Side-chain swaps in a nanobody against a putative secreted protein from Enterobacteriaceae

Target, a putative secreted protein from Enterobacteriaceae, or possibly one domain of it: MAIAFRIIAGRDDQSVALLAWPIAWGETGVMSFMIDQQDRVYQANLGEESAAKAQEITRFTPDADAGWQVAEP

Starting nanobody: QVQLQESGGGLVQAGGSLRLSCAASGFTASYKIDGWYRQAPGKEREFVAWILDKGSTVYADSVKGRFTISRDNAKNTVYLQMNSLKPEDTAVYYCARLVLEGNELYAYWGQGTQVTVSS

Backbone model:
């Protein structure tokens, strides 16, 4: 798959969200995404270390200081 | 069992349009994300578009404004309308469905349909 997905915790303990990132940044995609069950989507360009940064993410907290911005819903 | 089948590919001149279809059958999961991906010769498969569970859409920057993904739940079919086609859009196009069932993600792929854009 050109984009990898992983289940992460939602904003609260009773929900889940999806984290998506390009398997080969710059080759299979550039943007990473956080997606909740209400179709709220945030995106970020995590760069060449996208896969490594994705492994550190455990919860749907799309902070602007980490580069996360609202994507087109 | 579960199946995704693409159709609608072909040869088209630059500036032209094509509509791809992805017929889904046998799926029972309630939460799903459908998408289109493409693979050009000598390149990795790349993301093109998603339609999310509630109908929101996400596009790769390279296709924004030209391609539209849509879903017809009554026909269990996902579409990719491709307008203003360029030679660099030449690729095999794959539809895919990601389903969330319990705490597990499952990905299913179609067999692909060839799109060739000539100058």

The site is a largely hydrophobic patch of target strands, including Ile3, Phe5, Ile7, Leu18, Phe33, Ile35 and Val41. Around it lie the N-terminus, the Glu27–Thr28 loop and a polar turn from Asp36 to Asp39. In the starting design, CDR2 reaches from the patch to the turn, CDR1 meets target Gln37, CDR3 lies along target Phe5 to Ile7, and the framework covers the N-terminus and the loop. Numbering is sequential along each chain and follows no antibody scheme.

Every structure and every statement about binding here is a computed prediction, not a measurement. Each variant is made from and compared with the reference, the best design so far, which at first is the starting nanobody.

Y31F/E104R scores below the reference. Tyr31 in CDR1 rests against target Gln37, while Glu104 in CDR3 only grazes target Ile7. The swaps remove a hydroxyl from one and reverse the charge of the other. The variant has no reliable modelled pose, so its new contacts are unknown, and this result alone cannot separate the two effects.

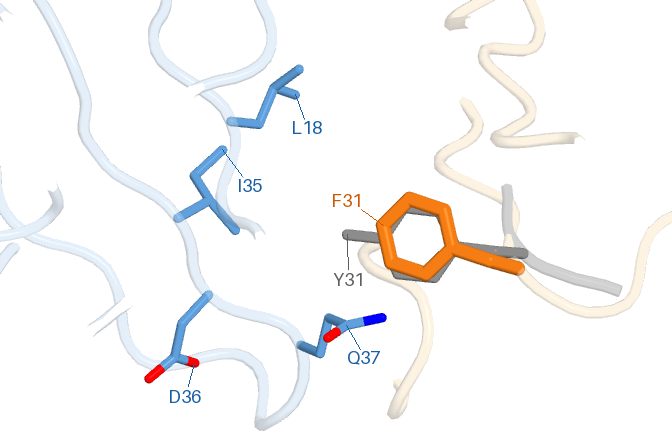
Y31F near target Leu18, Ile35, Asp36 and Gln37, with the old side chain in gray, the new one in orange and target residues in blue. The close-ups each come from a single predicted structure, whose polar contacts are dashed; some don't hold up in repeat predictions, and the text doesn't count them.

L52R is predicted to diminish binding sharply. In the reference, Leu52 of CDR2 sits against target Ile35 and Asp39. Arginine could in principle pair with the aspartate, but no trustworthy pose emerges. A long, charged side chain is probably a poor replacement for leucine beside the nonpolar Ile35.

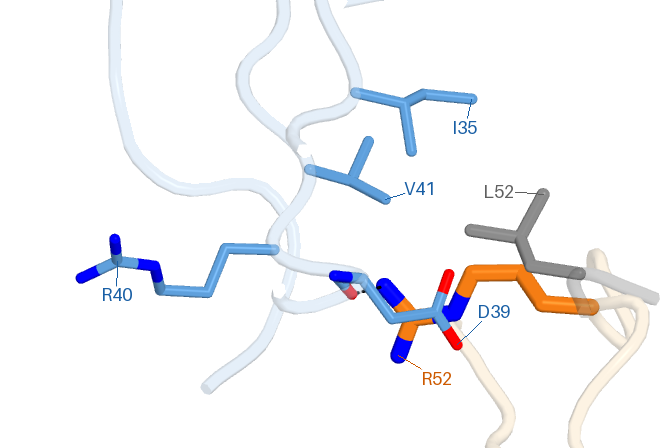
L52R with target Ile35, Asp39, Arg40 and Val41.

K54A/T57Y falls far below the reference. Both positions are in CDR2, where Lys54 lies along target Gln38 and Asp39 and makes a backbone hydrogen bond to the latter, and Thr57 just brushes target Pro73. Alanine gives up most of the lysine's surface and its positive charge near an acid, while tyrosine adds a large ring. Either could be costly, and the variant's placement is too uncertain to say which.

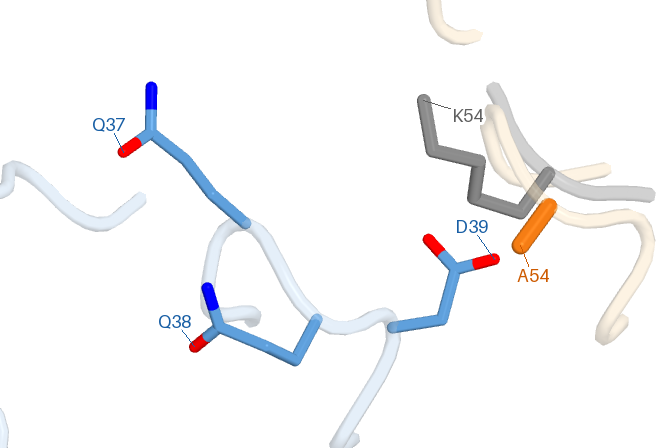
K54A beside target Gln37, Gln38 and Asp39.

L52T scores far below the reference. Threonine is shorter and more polar than the leucine that meets target Ile35 and Asp39, and the complex cannot be modelled with confidence. Together with the arginine result, this suggests that binder position 52 needs leucine's nonpolar bulk or its particular shape.

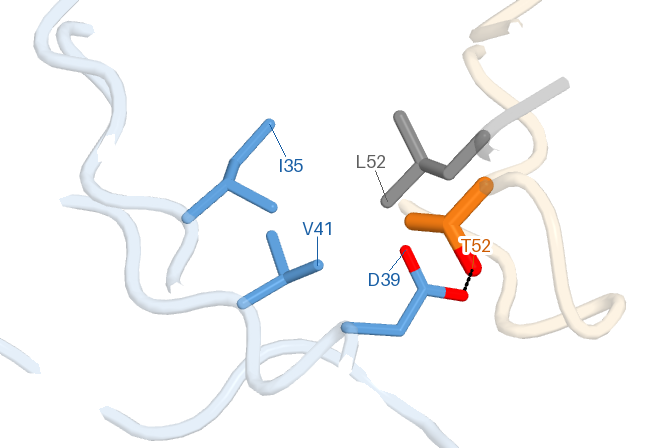
L52T with target Ile35, Asp39 and Val41.

With L100S/E104T, predicted binding drops steeply. Leu100 in CDR3 makes a hydrophobic contact with target Ile7, which binder Glu104 hardly reaches. Putting a small, polar serine in place of that leucine is the more obvious suspect, but the swaps come together and the new contacts are unresolved.

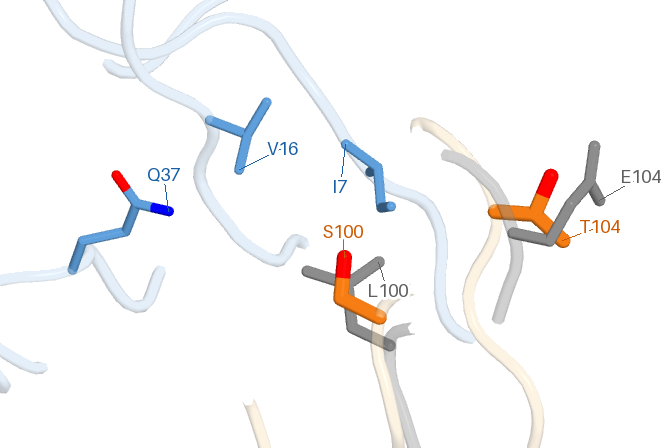
L100S/E104T with target Ile7, Val16 and Gln37.

A107L scores about level with the reference and is not kept. Ala107 in CDR3 has only a glancing contact with target Met1, whereas leucine lies properly against it. There is evidently room for a larger side chain, but the added contact brings no predicted gain, perhaps because a chain terminus tends to be mobile and exposed.

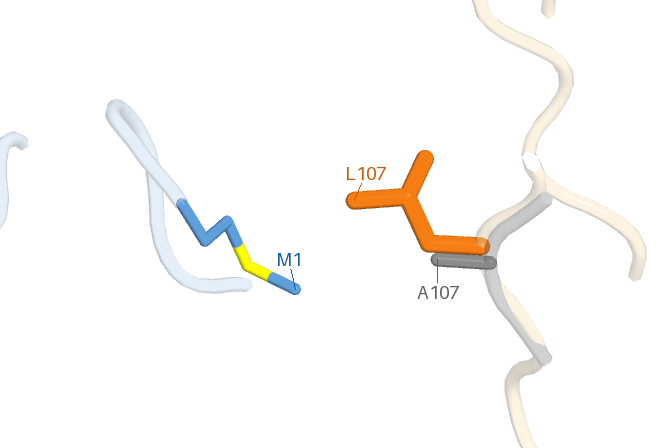
A107L next to target Met1.

I33V/V58I is predicted to diminish binding greatly. Binder Ile33 in CDR1 lightly touches target Leu18 and Ile35, and Val58 in CDR2 sits on target Phe33 and Val41. One swap removes a carbon and the other adds one, yet the variant has no dependable pose. Hydrophobic character is preserved, so exact shape probably matters at one or both positions.

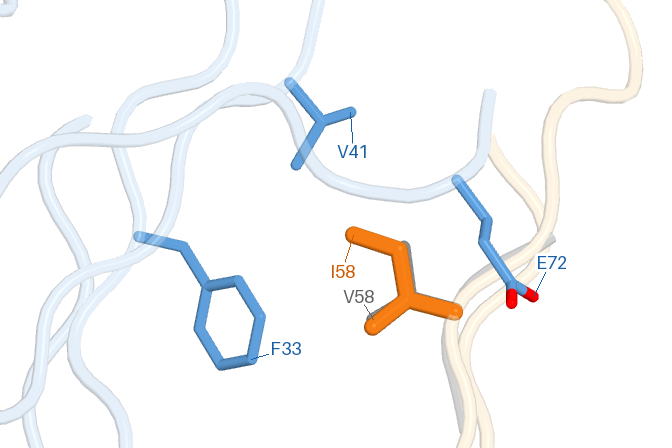
V58I laid onto the reference pose, with target Phe33, Val41 and Glu72.

G102R lands far below the reference. Gly102 in CDR3 has no steady contact with the target, and the arginine variant cannot be placed reliably, so contacts do not explain the result. Glycine allows backbone angles that other residues disfavor, and the loop may depend on that freedom.

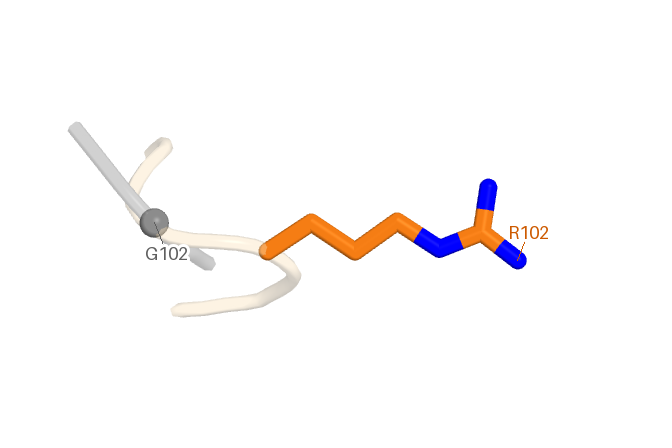
G102R laid onto the reference pose, with no target residue near enough to draw.

W50F is predicted to diminish binding. Trp50 in CDR2 spans target Ile3, Phe5, Phe33 and Ile35 at the heart of the hydrophobic patch. Phenylalanine is still aromatic, but its single ring probably cannot cover the same ground. That remains an inference, since the variant's pose is uncertain.

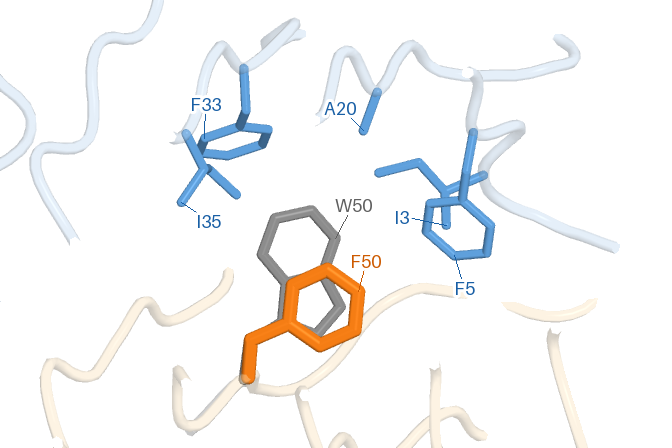
W50F among target Ile3, Phe5, Ala20, Phe33 and Ile35.

Y31F on its own scores far below the reference. The ring that meets target Gln37 remains and only the hydroxyl goes, yet no convincing complex results. The hydroxyl may therefore have a polar role at the target's turn. The drop is larger than with Y31F/E104R, a difference the contacts leave unexplained.

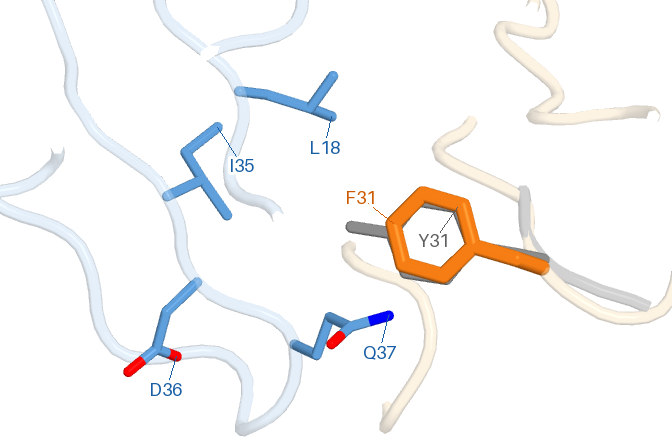
Y31F with target Leu18, Ile35, Asp36 and Gln37.

G55E comes in below the reference. Gly55 belongs to a run of CDR2 residues, Asp53 to Ser56, whose backbone hydrogen bonds cradle target Asp39. Where the glutamate would sit is unclear. It could strain this turn of the binder, and it brings a negative charge close to the aspartate.

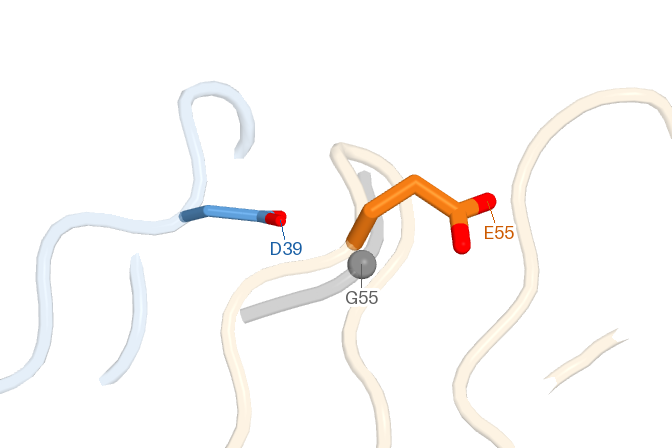
G55E beside target Asp39.

Y31Q diminishes predicted binding by a wide margin. Glutamine can form hydrogen bonds but lacks the flat ring that binder Tyr31 lays against target Gln37, and its own contacts cannot be established. Since phenylalanine also scores poorly, the position seems to need both the ring and the hydroxyl at its tip.

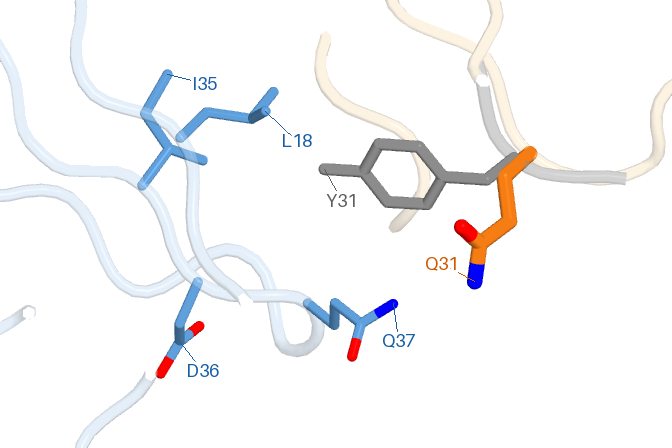
Y31Q laid onto the reference pose, with target Leu18, Ile35, Asp36 and Gln37.

I33L scores far below the reference. The light contacts of binder Ile33 with target Leu18 and Ile35 hardly account for so large an effect, and the variant offers no firm pose to inspect. Leucine has the same size but branches farther from the backbone, so isoleucine's shape may help support the neighboring binding loops.

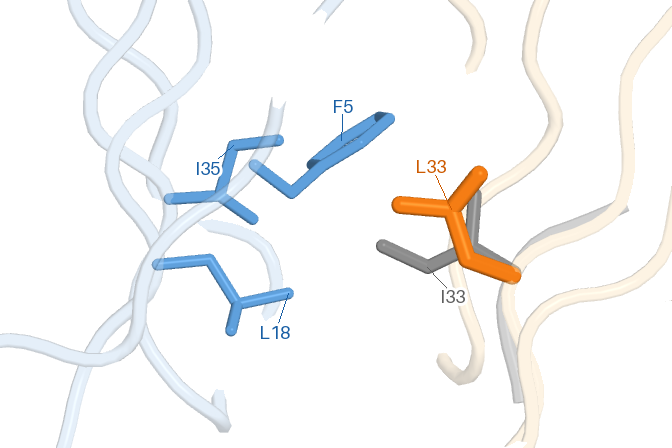
I33L laid onto the reference pose, with target Phe5, Leu18 and Ile35.

For I33V/L52V, the prediction is a large loss of binding. Both swaps shorten a binder side chain facing target Ile35, and position 52 also meets target Asp39. They may leave this part of the interface loosely filled, though the modelling does not settle on an arrangement. Neither swap is isolated here.

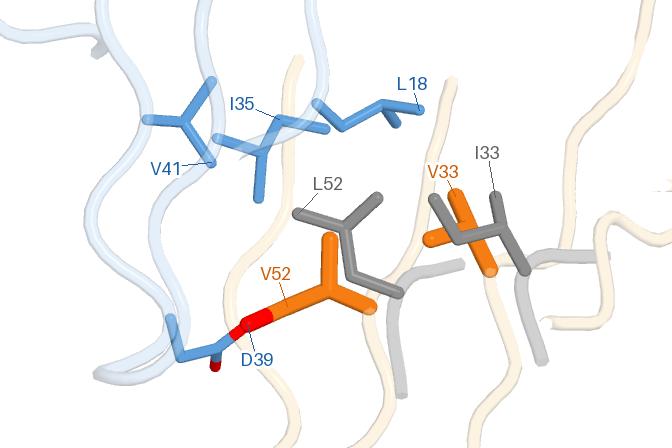
I33V/L52V with target Leu18, Ile35, Asp39 and Val41.

N103R/A107D scores far above the reference and takes its place, so both CDR3 swaps carry forward. Asn103 only skims target Ile7, whereas the longer Arg103 reaches target Val16 and lies against it. Asp107 makes fuller contact with target Met1 than alanine does, and its charge might suit the nearby amino terminus of the modelled chain.

Elsewhere, binder Tyr31 gains a hydrogen bond to the backbone of target Asp36, binder Arg45 loses contact with target Ala2, and binder Glu44 comes close to the like charge of target Glu27. The gain cannot be assigned to either swap, although A107L suggests that more contact with Met1 is not sufficient by itself.

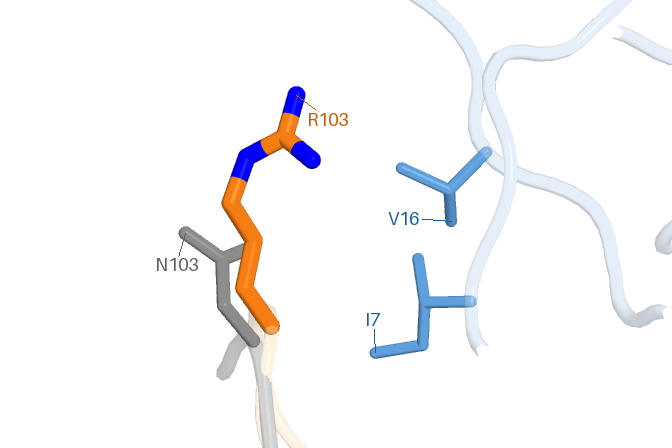
N103R with target Ile7 and Val16.

L52N/S56T falls far below the new reference. Binder Leu52 lies against target Ile35 and Asp39, and Ser56 in CDR2 hydrogen bonds to Asp39 through both backbone and side chain. Asparagine is close to leucine in size but polar, while threonine keeps the hydroxyl and adds a methyl group that might crowd the aspartate. Without a credible pose, either or both could be responsible.

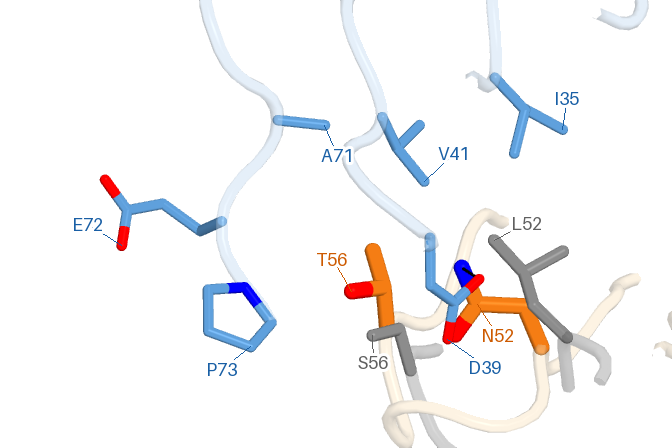
L52N/S56T with target Ile35, Asp39, Val41 and Ala71 to Pro73.

R103W/E104F is predicted to diminish binding severely. In CDR3, Trp103 keeps the contact with target Val16 and adds one with target Ile7, while Phe104 stays at the fringe of Ile7, as glutamate does. These contacts do not explain the loss. One possibility is that charged residues suit this edge of the interface better than large rings that remain partly exposed.

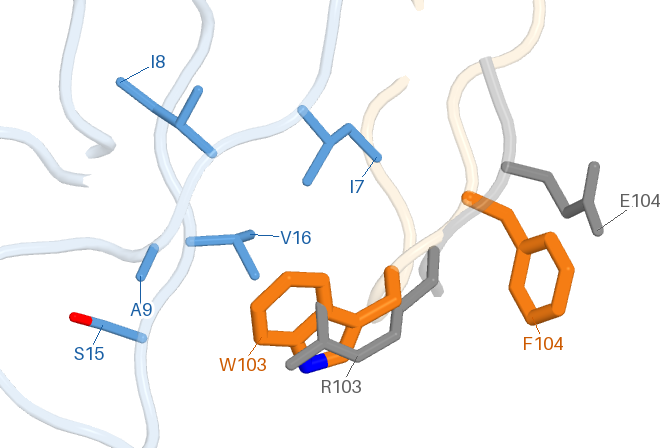
R103W/E104F with target Ile7, Ile8, Ala9, Ser15 and Val16.

T57A is predicted to boost binding, and the variant becomes the reference. Thr57 in CDR2 is only just in touch with target Pro73, and alanine has no steady target contact. In the framework, Phe47 gains a contact with target Phe33 and Glu44 settles against target Glu27, while binder Tyr31 loses its hydrogen bond to target Asp36. The benefit thus looks indirect, with the smaller side chain perhaps letting the nanobody seat a little differently.

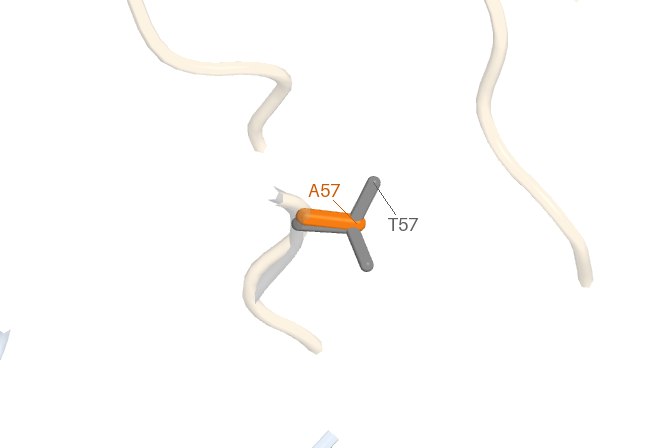
T57A, with no target residue near enough to draw.

The best design overall carries T57A/N103R/A107D. It scores far above the starting nanobody, and its interface is predicted with confidence. In this model, binder Phe47 also shares a backbone hydrogen bond with target Thr28, and framework Lys64 hydrogen bonds to the backbone of target Glu72. The contact between binder Arg103 and target Val16 is not among the steady ones, so it should be read with caution.

Final nanobody: QVQLQESGGGLVQAGGSLRLSCAASGFTASYKIDGWYRQAPGKEREFVAWILDKGSAVYADSVKGRFTISRDNAKNTVYLQMNSLKPEDTAVYYCARLVLEGRELYDYWGQGTQVTVSS

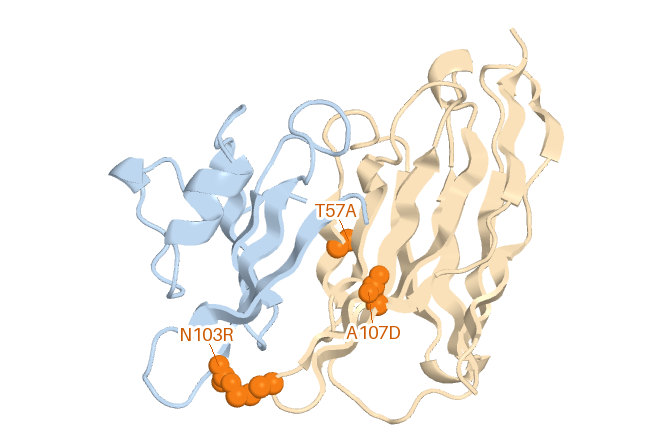
The whole final complex, with the target in pale blue, the binder in pale orange and the side chains changed by T57A/N103R/A107D as orange spheres.

The predictions favor a binder that covers the target's hydrophobic strands with closely fitted nonpolar side chains. Binder Trp50 provides a broad ring over target Ile3, Phe5, Phe33 and Ile35, flanked by binder Phe47, Leu52 and Val58, while Leu98, Leu100 and Leu105 of CDR3 cover target Phe5 to Ile7. At the polar turn, they favor keeping binder Asp53 to Ser56 wrapped around target Asp39, with glycine at position 55, and a complete tyrosine at binder position 31 against target Gln37. Binder Ile33 and Gly102 are also preferred despite having little or no direct contact.

The room for predicted improvement lies at the rim, with a small alanine at binder position 57 and the pairing of Arg103 with Asp107. The predictions argue against polar or charged residues at position 52, a smaller ring at 50, long charged side chains in place of the glycines at 55 and 102, and aromatics at 103 and 104 together. Even conservative swaps near the center can be costly, and extra contact at the edge does not by itself raise predicted binding.